Target, an endonuclease domain-containing protein from Saprospirales (possibly a single domain of it): MSYKTVLELARWMRTNPTPAEQIFWSKVRNKKFYGLKFYRQYIIEHSNILGSKSFFISDFYCHQGKTIIEIDGDIHHYQMEYDQLREERLIEMEYNILRFENDLVLNNWNAVESELKRKLLL

Starting antibody Fv, with each chain numbered sequentially: VH: QVHLQQSGAELMKPGASVKISCKATGYKLKEAIVEWVKQRPGHGLEWLGEIIPLFGITHYNEKFKGKATFTTDTSSNTAYMQLSSLTSEDSAVYYCSRRLLKGEETYWGQGTSVTVSS VL: DIVMTQATPSIPVTPGESVSISCRSNKSLLSLFGINYLYWFLQRPGQSPRLLIFRASKRASGVPDRFSGSGSGTAFTLRISRVEAADVGIYFCLQKFQSPKTFGAGTKLELK

Co-folded model of the target and the binder:
Amino acid sequence: MSYKTVLELARWMRTNPTPAEQIFWSKVRNKKFYGLKFYRQYIIEHSNILGSKSFFISDFYCHQGKTIIEIDGDIHHYQMEYDQLREERLIEMEYNILRFENDLVLNNWNAVESELKRKLLL
Amino acid sequence: QVHLQQSGAELMKPGASVKISCKATGYKLKEAIVEWVKQRPGHGLEWLGEIIPLFGITHYNEKFKGKATFTTDTSSNTAYMQLSSLTSEDSAVYYCSRRLLKGEETYWGQGTSVTVSS
Amino acid sequence: DIVMTQATPSIPVTPGESVSISCRSNKSLLSLFGINYLYWFLQRPGQSPRLLIFRASKRASGVPDRFSGSGSGTAFTLRISRVEAADVGIYFCLQKFQSPKTFGAGTKLELK
């Protein structure tokens, strides 16, 4: 998939958030979470095989701790119901990955906040 | 609400081709992934593959590559599957199903029976 | 291809009973990020399949809480507490870990 197509997909995802993504963003946008900058639908090039580039679009990303944040992980991958290589590449690139369930974000933000603080602020 | 209406039953001769339609209402086809599934008595369910209408990307089960061809017409909000070179092994009920690019919701059409006779 | 095995083809039940349906894969369905790519569907007589459980343990929208999924890696279980007459049909597991996606052969739940 071309980078242009990946950009278009990321833009579509930003304009079509799930309810849980809306809540998460409302809590962390504009550096509201302890001054940390969060990005929505952040694009990571994880491989380049013979000039063929592959990309991952995270739900959220924070540069602190090189941290990918997934809300109910992998549900928005348009072709990648099966993409173990992507996961291996992200681990090799030393990304940290936090995963939250939709229900936790929707119903218990204090638990999400505690986990974010523990992982991002030590 | 969300509905997938498939075309009616088909009686076909060996060697012919058939095209099954799957019309979506209650959502835009380009916001979804359309999957196709074959069901024969005694053989259970077989995943034929999927199409992502927004980008025109297809993934075929290798077993059915060359047998099945997926297309979409976003102006009529309809997905199609064509089966070529029909044999008795192609006699089955075929389902379209829809899942979102984002989310866990899955909806299925009512099924289309294809019968290939001698 | 990943082979999905549902060892029990049919389970007779009485309404009000609890029942468990097993599914095993010949390859782990657990991703490096801790997700099990295992899904459960119900096909009632004369109807299309309906998603019940996604990623081994999550109930789909509108699915009663008497349905629960458990297991990890290669062994998975669907539990139905307080079975109702409307729960009769064939239950399939599906893996989405590796292409092609593959189904188990199904376990039929039927009234005694």
């Amino acid at each position: 998939m071309s980078y242009k197509t990946v950009l278009e997909l990321a833009r579509w995802m930003r304009t079509n958030p799930t309810p849980a993504e809306q809540i998460f963003w409302s809590k962390v946008r504009n550096k509201k979470f302890y001054g940390l900058k969060f990005y929505r639908q952040y694009i990571i090039e994880h491989s380049n095989i013979l000039g063929s580039k592959s990309f991952f679009i995270s739900d959220f990303y924070c540069h602190q701790g090189k941290t990918i944040i997934e809300i109910d992980g992998d549900i928005h991958h348009y072709q990648m119901e099966y993409d173990q290589l992507r996961e291996e590449r992200l681990i090799e690139m030393e990304y940290n990955i936090l995963r939250f369930e939709n229900d936790l974000v929707l119903n218990n933000w204090n638990a999400v906040e505690s986990e974010l603080k523990r992982k991002l602020l030590l | 609400q969300v509905h997938l209406q498939q075309s009616g039953a088909e009686l076909m001769k060996p060697g012919a081709s058939v095209k099954i339609s799957c019309k979506a209402t209650g959502y835009k086809l380009k916001e979804a992934i359309v999957e196709w599934v074959k069901q024969r008595p005694g053989h259970g369910l077989e995943w034929l593959g999927e199409i992502i209408p927004l980008f025109g990307i297809t993934h075929y089960n290798e077993k059915f590559k060359g047998k099945a061809t997926f297309t979409t017409d976003t102006s009529s909000n309809t997905a199609y599957m064509q089966l070529s070179s029909l044999t008795s092994e192609d006699s089955a009920v075929y389902y379209c199903s829809r899942r979102l690019l984002k989310g866990e919701e899955t909806y299925w059409g009512q099924g289309t029976s294809v019968t290939v006779s001698s | 291809d990943i082979v999905m095995t549902q060892a029990t083809p049919s389970i007779p039940v009485t309404p009000g009973e609890s029942v468990s349906i097993s599914c095993r894969s010949n390859k782990s369905l657990l991703s490096l990020f801790g997700i099990n790519y295992l899904y459960w569907f119900l096909q009632r007589p004369g109807q299309s399949p309906r998603l019940l459980i996604f990623r081994a343990s999550k109930r789909a929208s509108g699915v009663p809480d008497r349905f629960s999924g458990s297991g990890s890696g290669t062994a998975f279980t669907l539990r139905i507490s307080r079975v109702e007459a409307a729960d009769v049909g064939i239950y399939f597991c599906l893996q989405k870990f590796q292409s092609p996606k593959t189904f188990g052969a199904g376990t039929k739940l039927e009234l005694k």

The site spanned several helices, strands and loops. The heavy chain met the target around Leu9, Trp12 and Glu21. The light chain covered target Leu90, Ile91 and Ile97 and reached the acidic Asp72, Asp74, Glu87 and Glu101. All structures and binding effects here were computed, not measured.

The first design carried light-chain Phe33Tyr. In CDR-L1, the phenylalanine had rested against target Glu87, Leu90, Ile91, Ile97 and Arg99. The predicted result for binding was a loss relative to the parent. The complex could not be modelled reliably, and the added hydroxyl may have suited this partly hydrophobic patch poorly.

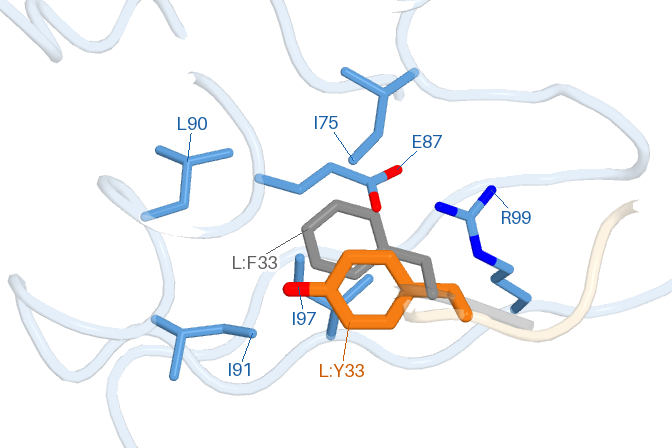
Light-chain Phe33Tyr near target Leu90, Ile91 and Ile97, with the old side chain gray, the new one orange and target residues blue. Only one of the repeated predictions is pictured each time, with dashes for its possible hydrogen bonds; the text counts only contacts that most of the models share.

Next came heavy-chain Ile33Tyr + Leu101Met. Ile33 in CDR-H1 had grazed target His77, and Leu101 in CDR-H3 had leaned on target Trp12. Modelled binding came out about equal to the parent's, so the parent stayed. The methionine kept Trp12, while the tyrosine met target Met80 and hydrogen-bonded to the Tyr78 backbone. These additions brought no net benefit.

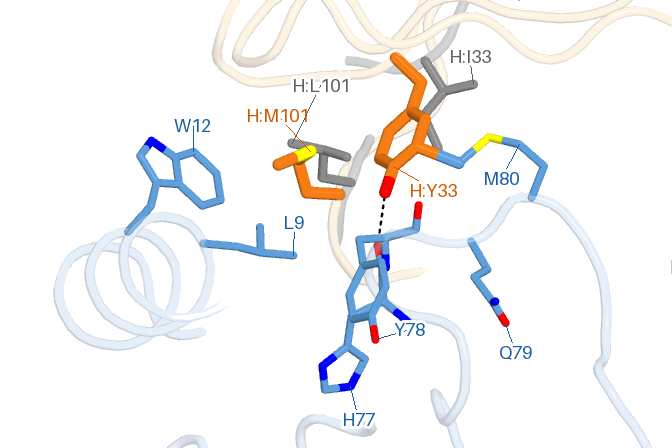
Heavy-chain Ile33Tyr + Leu101Met near target Trp12, Tyr78 and Met80.

Heavy-chain Glu50Asp was combined with light-chain Phe33Gly + Ile35Leu + Phe97Val. Glu50 had made no lasting contact, Phe33 had covered the patch around target Ile97, Ile35 had touched target Arg99, and Phe97 target Tyr82. The direction of predicted binding was downward. No dependable structure emerged. Removing two aromatic rings plausibly cost packing, though no edit could be singled out.

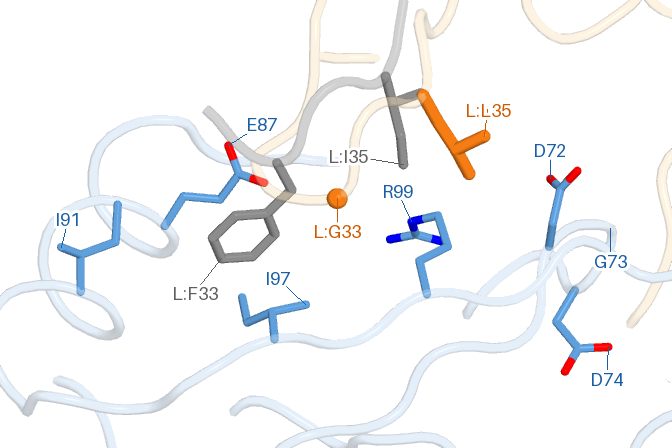
Light-chain Phe33Gly + Ile35Leu near target Ile91, Ile97 and Arg99.

Another design joined heavy-chain Phe55Leu + Lys102Gln to light-chain Phe33Tyr + Ser99Phe. Phe55 had lain on target Thr5 and Leu9, and Lys102 had touched target Thr18 and formed a salt bridge with Glu21. Phe33 had held its patch, while Ser99 had no stable partner. The computed result was a large loss of binding against the parent. The binding geometry was unresolved, but glutamine's lack of charge may have compounded the unfavorable Phe33Tyr.

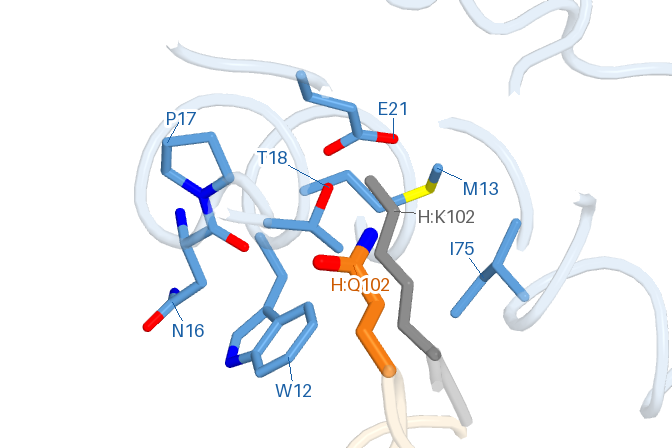
Heavy-chain Lys102Gln near target Asn16, Thr18 and Glu21.

Light-chain Leu32Ile + Ser99Phe followed. Leu32 in CDR-L1 had touched target Glu87, Glu88 and Ile91, with a backbone hydrogen bond to Glu87. Ser99 in CDR-L3 had been unengaged. Predicted binding came out stronger, and this design became the parent. The isoleucine kept the hydrogen bond and traded Glu88 for target Leu90 and Ile97, while the phenylalanine only brushed target His77. Heavy-chain Phe55 and Lys102 also shifted onto target Trp12. Better hydrophobic matching was a likely reason, though neither edit was isolated.

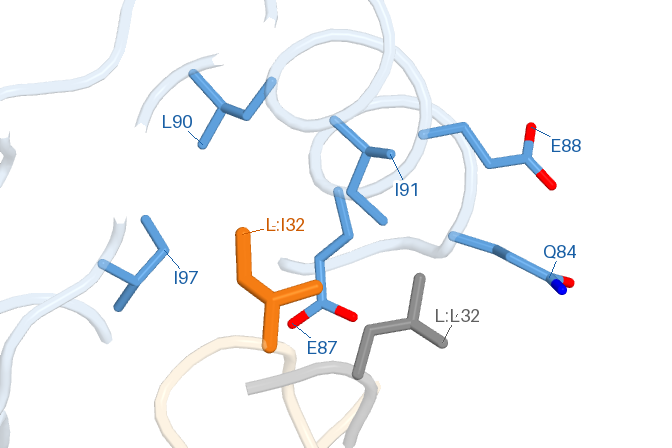
Light-chain Leu32Ile near target Glu87, Leu90, Ile91 and Ile97.

Heavy-chain Leu101Met was then paired with light-chain Phe97Arg. In this parent, Leu101 had touched target Trp12 and Tyr78, and Phe97 in CDR-L3 had lain against target Glu87. Modelled binding moved upward, and both edits were carried forward. The methionine retained Trp12, and the arginine formed a salt bridge with Glu87. A positive charge probably suited that carboxylate better than a ring had, although the methionine's share was unknown.

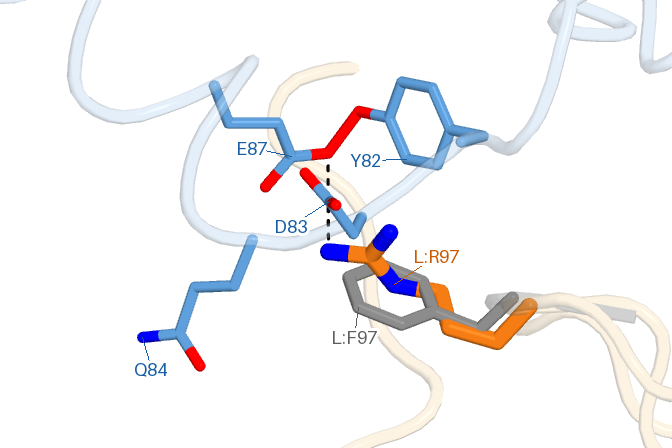
Light-chain Phe97Arg near target Tyr82 and Glu87.

Light-chain Ile32Val + Phe33Leu shrank two neighbors. Ile32 had touched target Glu87, Ile91 and Ile97, and Phe33 had by now settled against target Phe56, Glu70 and Ile97. The predicted result was a large loss of binding relative to the parent. The valine kept the backbone hydrogen bond but let go of Ile91 and Ile97, and the leucine lost Phe56 and Glu70. New light-chain hydrogen bonds to Glu87 apparently could not make up for the thinner packing.

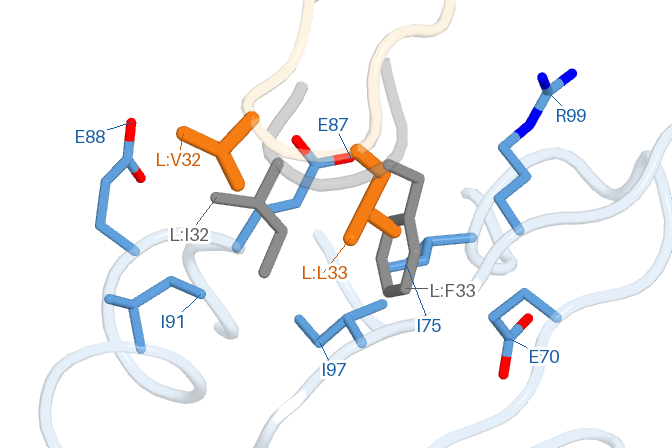
Light-chain Ile32Val + Phe33Leu near target Glu87, Ile91 and Ile97.

Heavy-chain Leu54Phe was tried with light-chain Phe33Tyr. Leu54 in CDR-H2 had touched target Trp12, and Phe33 target Phe56, Glu70 and Ile97. Computed binding came out far weaker than the parent's. Both replacements kept those partners, and the tyrosine added a backbone hydrogen bond with target Arg99, although heavy-chain Phe55 slipped off Trp12. The contacts explained little of the drop, but the tyrosine's earlier loss on its own made it the likelier cause.

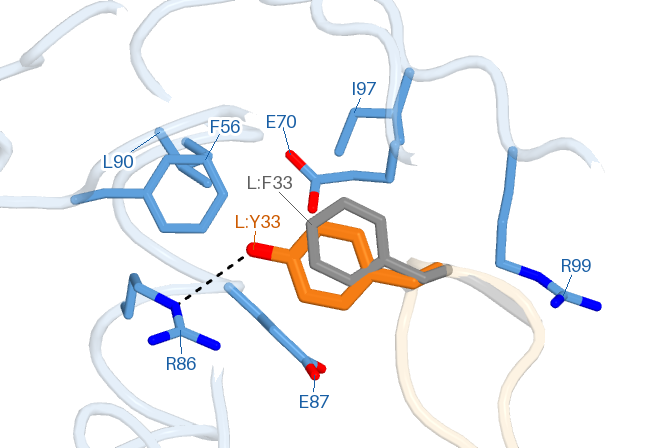
Light-chain Phe33Tyr near target Phe56, Glu70, Ile97 and Arg99.

Heavy-chain Leu54Tyr replaced the same leucine beside target Trp12, with no accompanying edit. Predicted binding moved in neither direction, and the parent stayed. The tyrosine also rested on Trp12, suggesting that this position tolerated a ring without profiting from it.

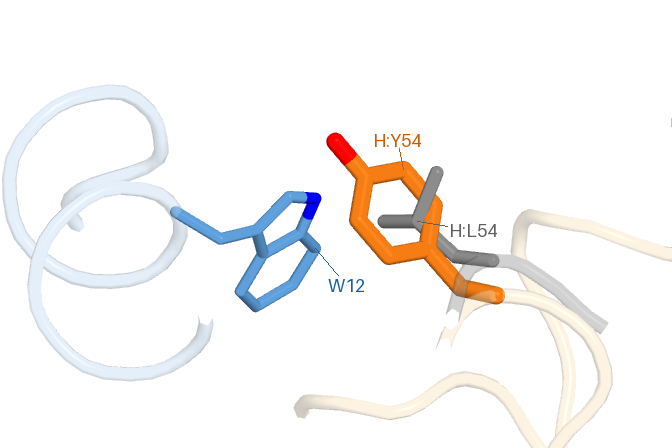
Heavy-chain Leu54Tyr beside target Trp12.

Light-chain Lys101Leu changed a CDR-L3 residue that had no persistent target contact. The modelled result was a gain in binding, and the design became the parent. The leucine reached target Met80, as did light-chain Phe99, while light-chain Ile32 regained target Leu90. An uncharged, hydrophobic side chain may have helped the loop settle near Met80.

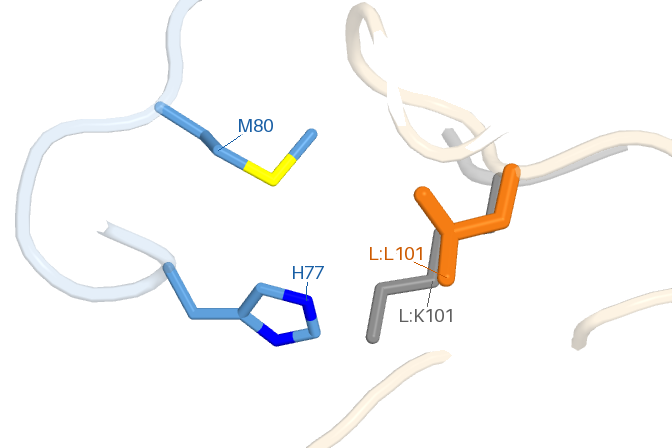
Light-chain Lys101Leu near target His77 and Met80.

Heavy-chain Arg99Ile came with light-chain Ile32Lys. Arg99 in CDR-H3 had touched and hydrogen-bonded to target His77, and Ile32 had engaged target Glu87, Leu90 and Ile91. Predicted binding came out much weaker than the parent's. No trustworthy arrangement was found. Losing the hydrogen bond, placing a charge against hydrophobic residues, or both could have been responsible.

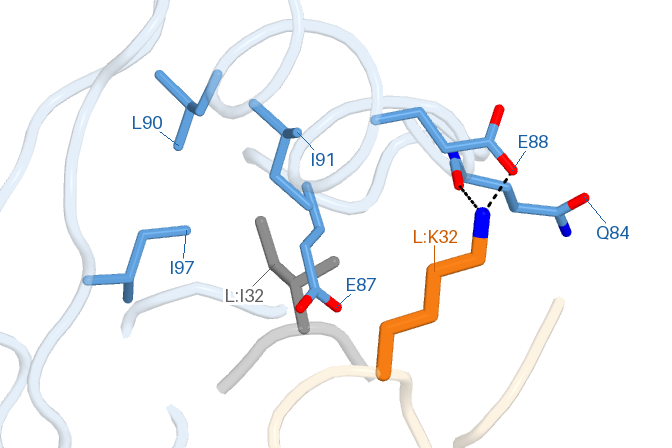
Light-chain Ile32Lys near target Glu87, Leu90 and Ile91.

Heavy-chain Leu100Pro + Lys102Arg was combined with light-chain Ser31Asn + Ile35Val. Leu100 had no regular partner, and Ser31 had skimmed target Glu87. Lys102 had touched target Trp12, Met13 and Thr18, bonded to the Met13 and Asn16 backbones, and paired with Glu21. Ile35 had met target Gly73 and Arg99. The computed direction for binding was upward, and all four edits entered the parent. The arginine gave up Met13 but formed salt bridges with both Glu21 and target Asp74. The valine kept only Arg99, the proline and asparagine added no contacts, and light-chain Phe33 gained target Ile68. Arginine's broad charged tip offered a plausible explanation, though it was not tested separately.

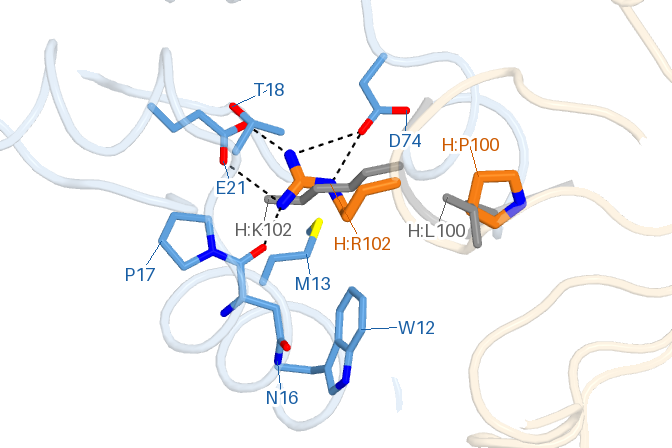
Heavy-chain Leu100Pro + Lys102Arg near target Trp12, Asn16, Glu21 and Asp74.

Light-chain Asn31Arg + Phe33Leu returned to CDR-L1. Asn31 had just reached target Glu87, and Phe33 had spanned target Phe56, Ile68, Glu70, Ile97 and Arg99. The predicted result was a steep loss of binding against the parent. The arginine formed a salt bridge with Glu87 but sat close to the like-charged target Arg86, and the leucine retained only Glu70 and Ile97. Repulsion and reduced packing probably outweighed the new bridge.

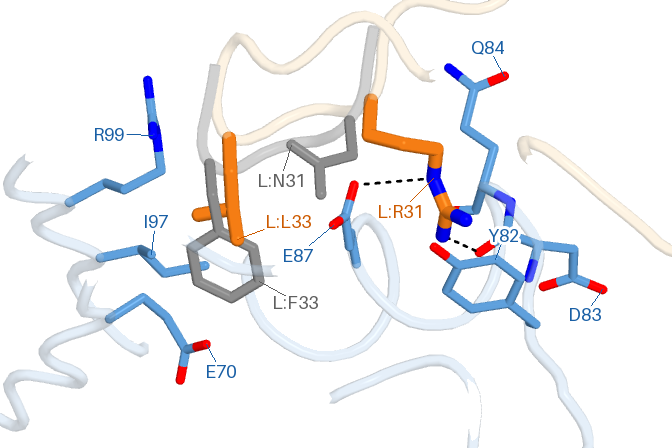
Light-chain Asn31Arg + Phe33Leu near target Glu70, Glu87 and Ile97.

Light-chain Leu101Phe enlarged a residue that, in this parent, no longer held a steady contact. Modelled binding came out level with the parent's, and the leucine stayed. The ring merely grazed target His77 and Met80, suggesting that nonpolar character mattered more here than size.

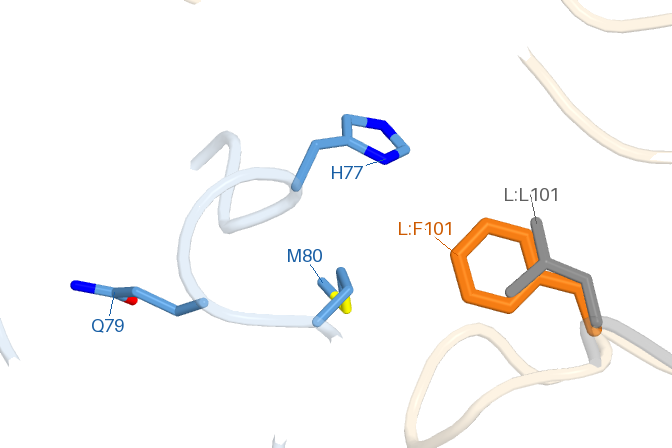
Light-chain Leu101Phe near target His77 and Met80.

Light-chain Tyr37Leu + Phe99Leu removed two rings. Tyr37 in CDR-L1 had hydrogen-bonded to the target Gly73 backbone and touched Ile75, while Phe99 had no consistent partner. Predicted binding went downward, and the parent was retained. Leu37 lost both interactions, Leu99 only brushed target His77, Met80 and Tyr82, and light-chain Phe33 lost target Ile68. The missing tyrosine seemed the likelier cause, though the edits were not separated.

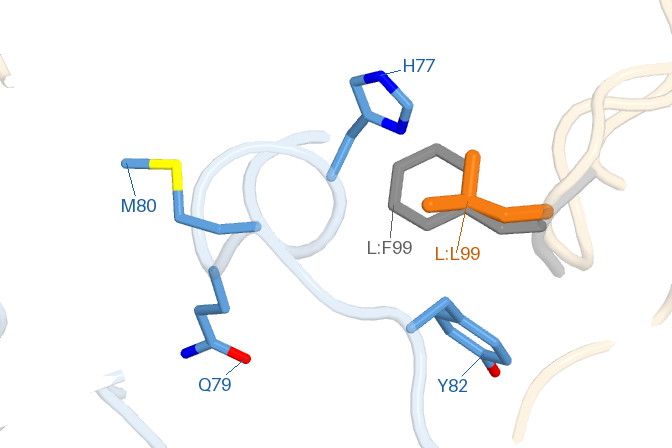
Light-chain Phe99Leu near target His77, Met80 and Tyr82.

The best design carried heavy-chain Leu100Pro + Leu101Met + Lys102Arg and light-chain Ser31Asn + Leu32Ile + Ile35Val + Phe97Arg + Ser99Phe + Lys101Leu. Its interface was modelled with confidence, and it was predicted to bind far better than the start.

Final sequences: VH: QVHLQQSGAELMKPGASVKISCKATGYKLKEAIVEWVKQRPGHGLEWLGEIIPLFGITHYNEKFKGKATFTTDTSSNTAYMQLSSLTSEDSAVYYCSRRPMRGEETYWGQGTSVTVSS VL: DIVMTQATPSIPVTPGESVSISCRSNKSLLNIFGVNYLYWFLQRPGQSPRLLIFRASKRASGVPDRFSGSGSGTAFTLRISRVEAADVGIYFCLQKRQFPLTFGAGTKLELK

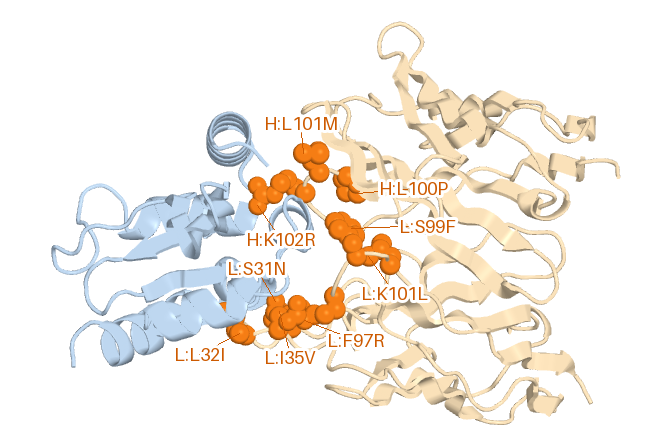
The final complex, with the target pale blue, the binder pale orange and side chains differing from the start as orange spheres.

The predictions favored two hydrophobic anchors. Light-chain Ile32 and Phe33 covered target Phe56, Ile68, Leu90, Ile91 and Ile97, while heavy-chain Leu54, Phe55 and Met101 gathered on target Trp12. Positive side chains met the surrounding acids: heavy-chain Arg102 at target Glu21 and Asp74, and light-chain Arg55, Lys58 and Arg97 at target Asp72, Glu101 and Glu87, respectively. The models also favored keeping light-chain Tyr37 against the target Gly73 backbone and a nonpolar residue at light-chain 101.

Every design that replaced light-chain Phe33 was predicted to bind worse. Other changes to avoid, judged only in combinations, were valine or lysine at light-chain 32, arginine at light-chain 31 near target Arg86, and loss of the charge at heavy-chain 99 or 102. Extra bulk at heavy-chain 54 or light-chain 101 brought no predicted gain.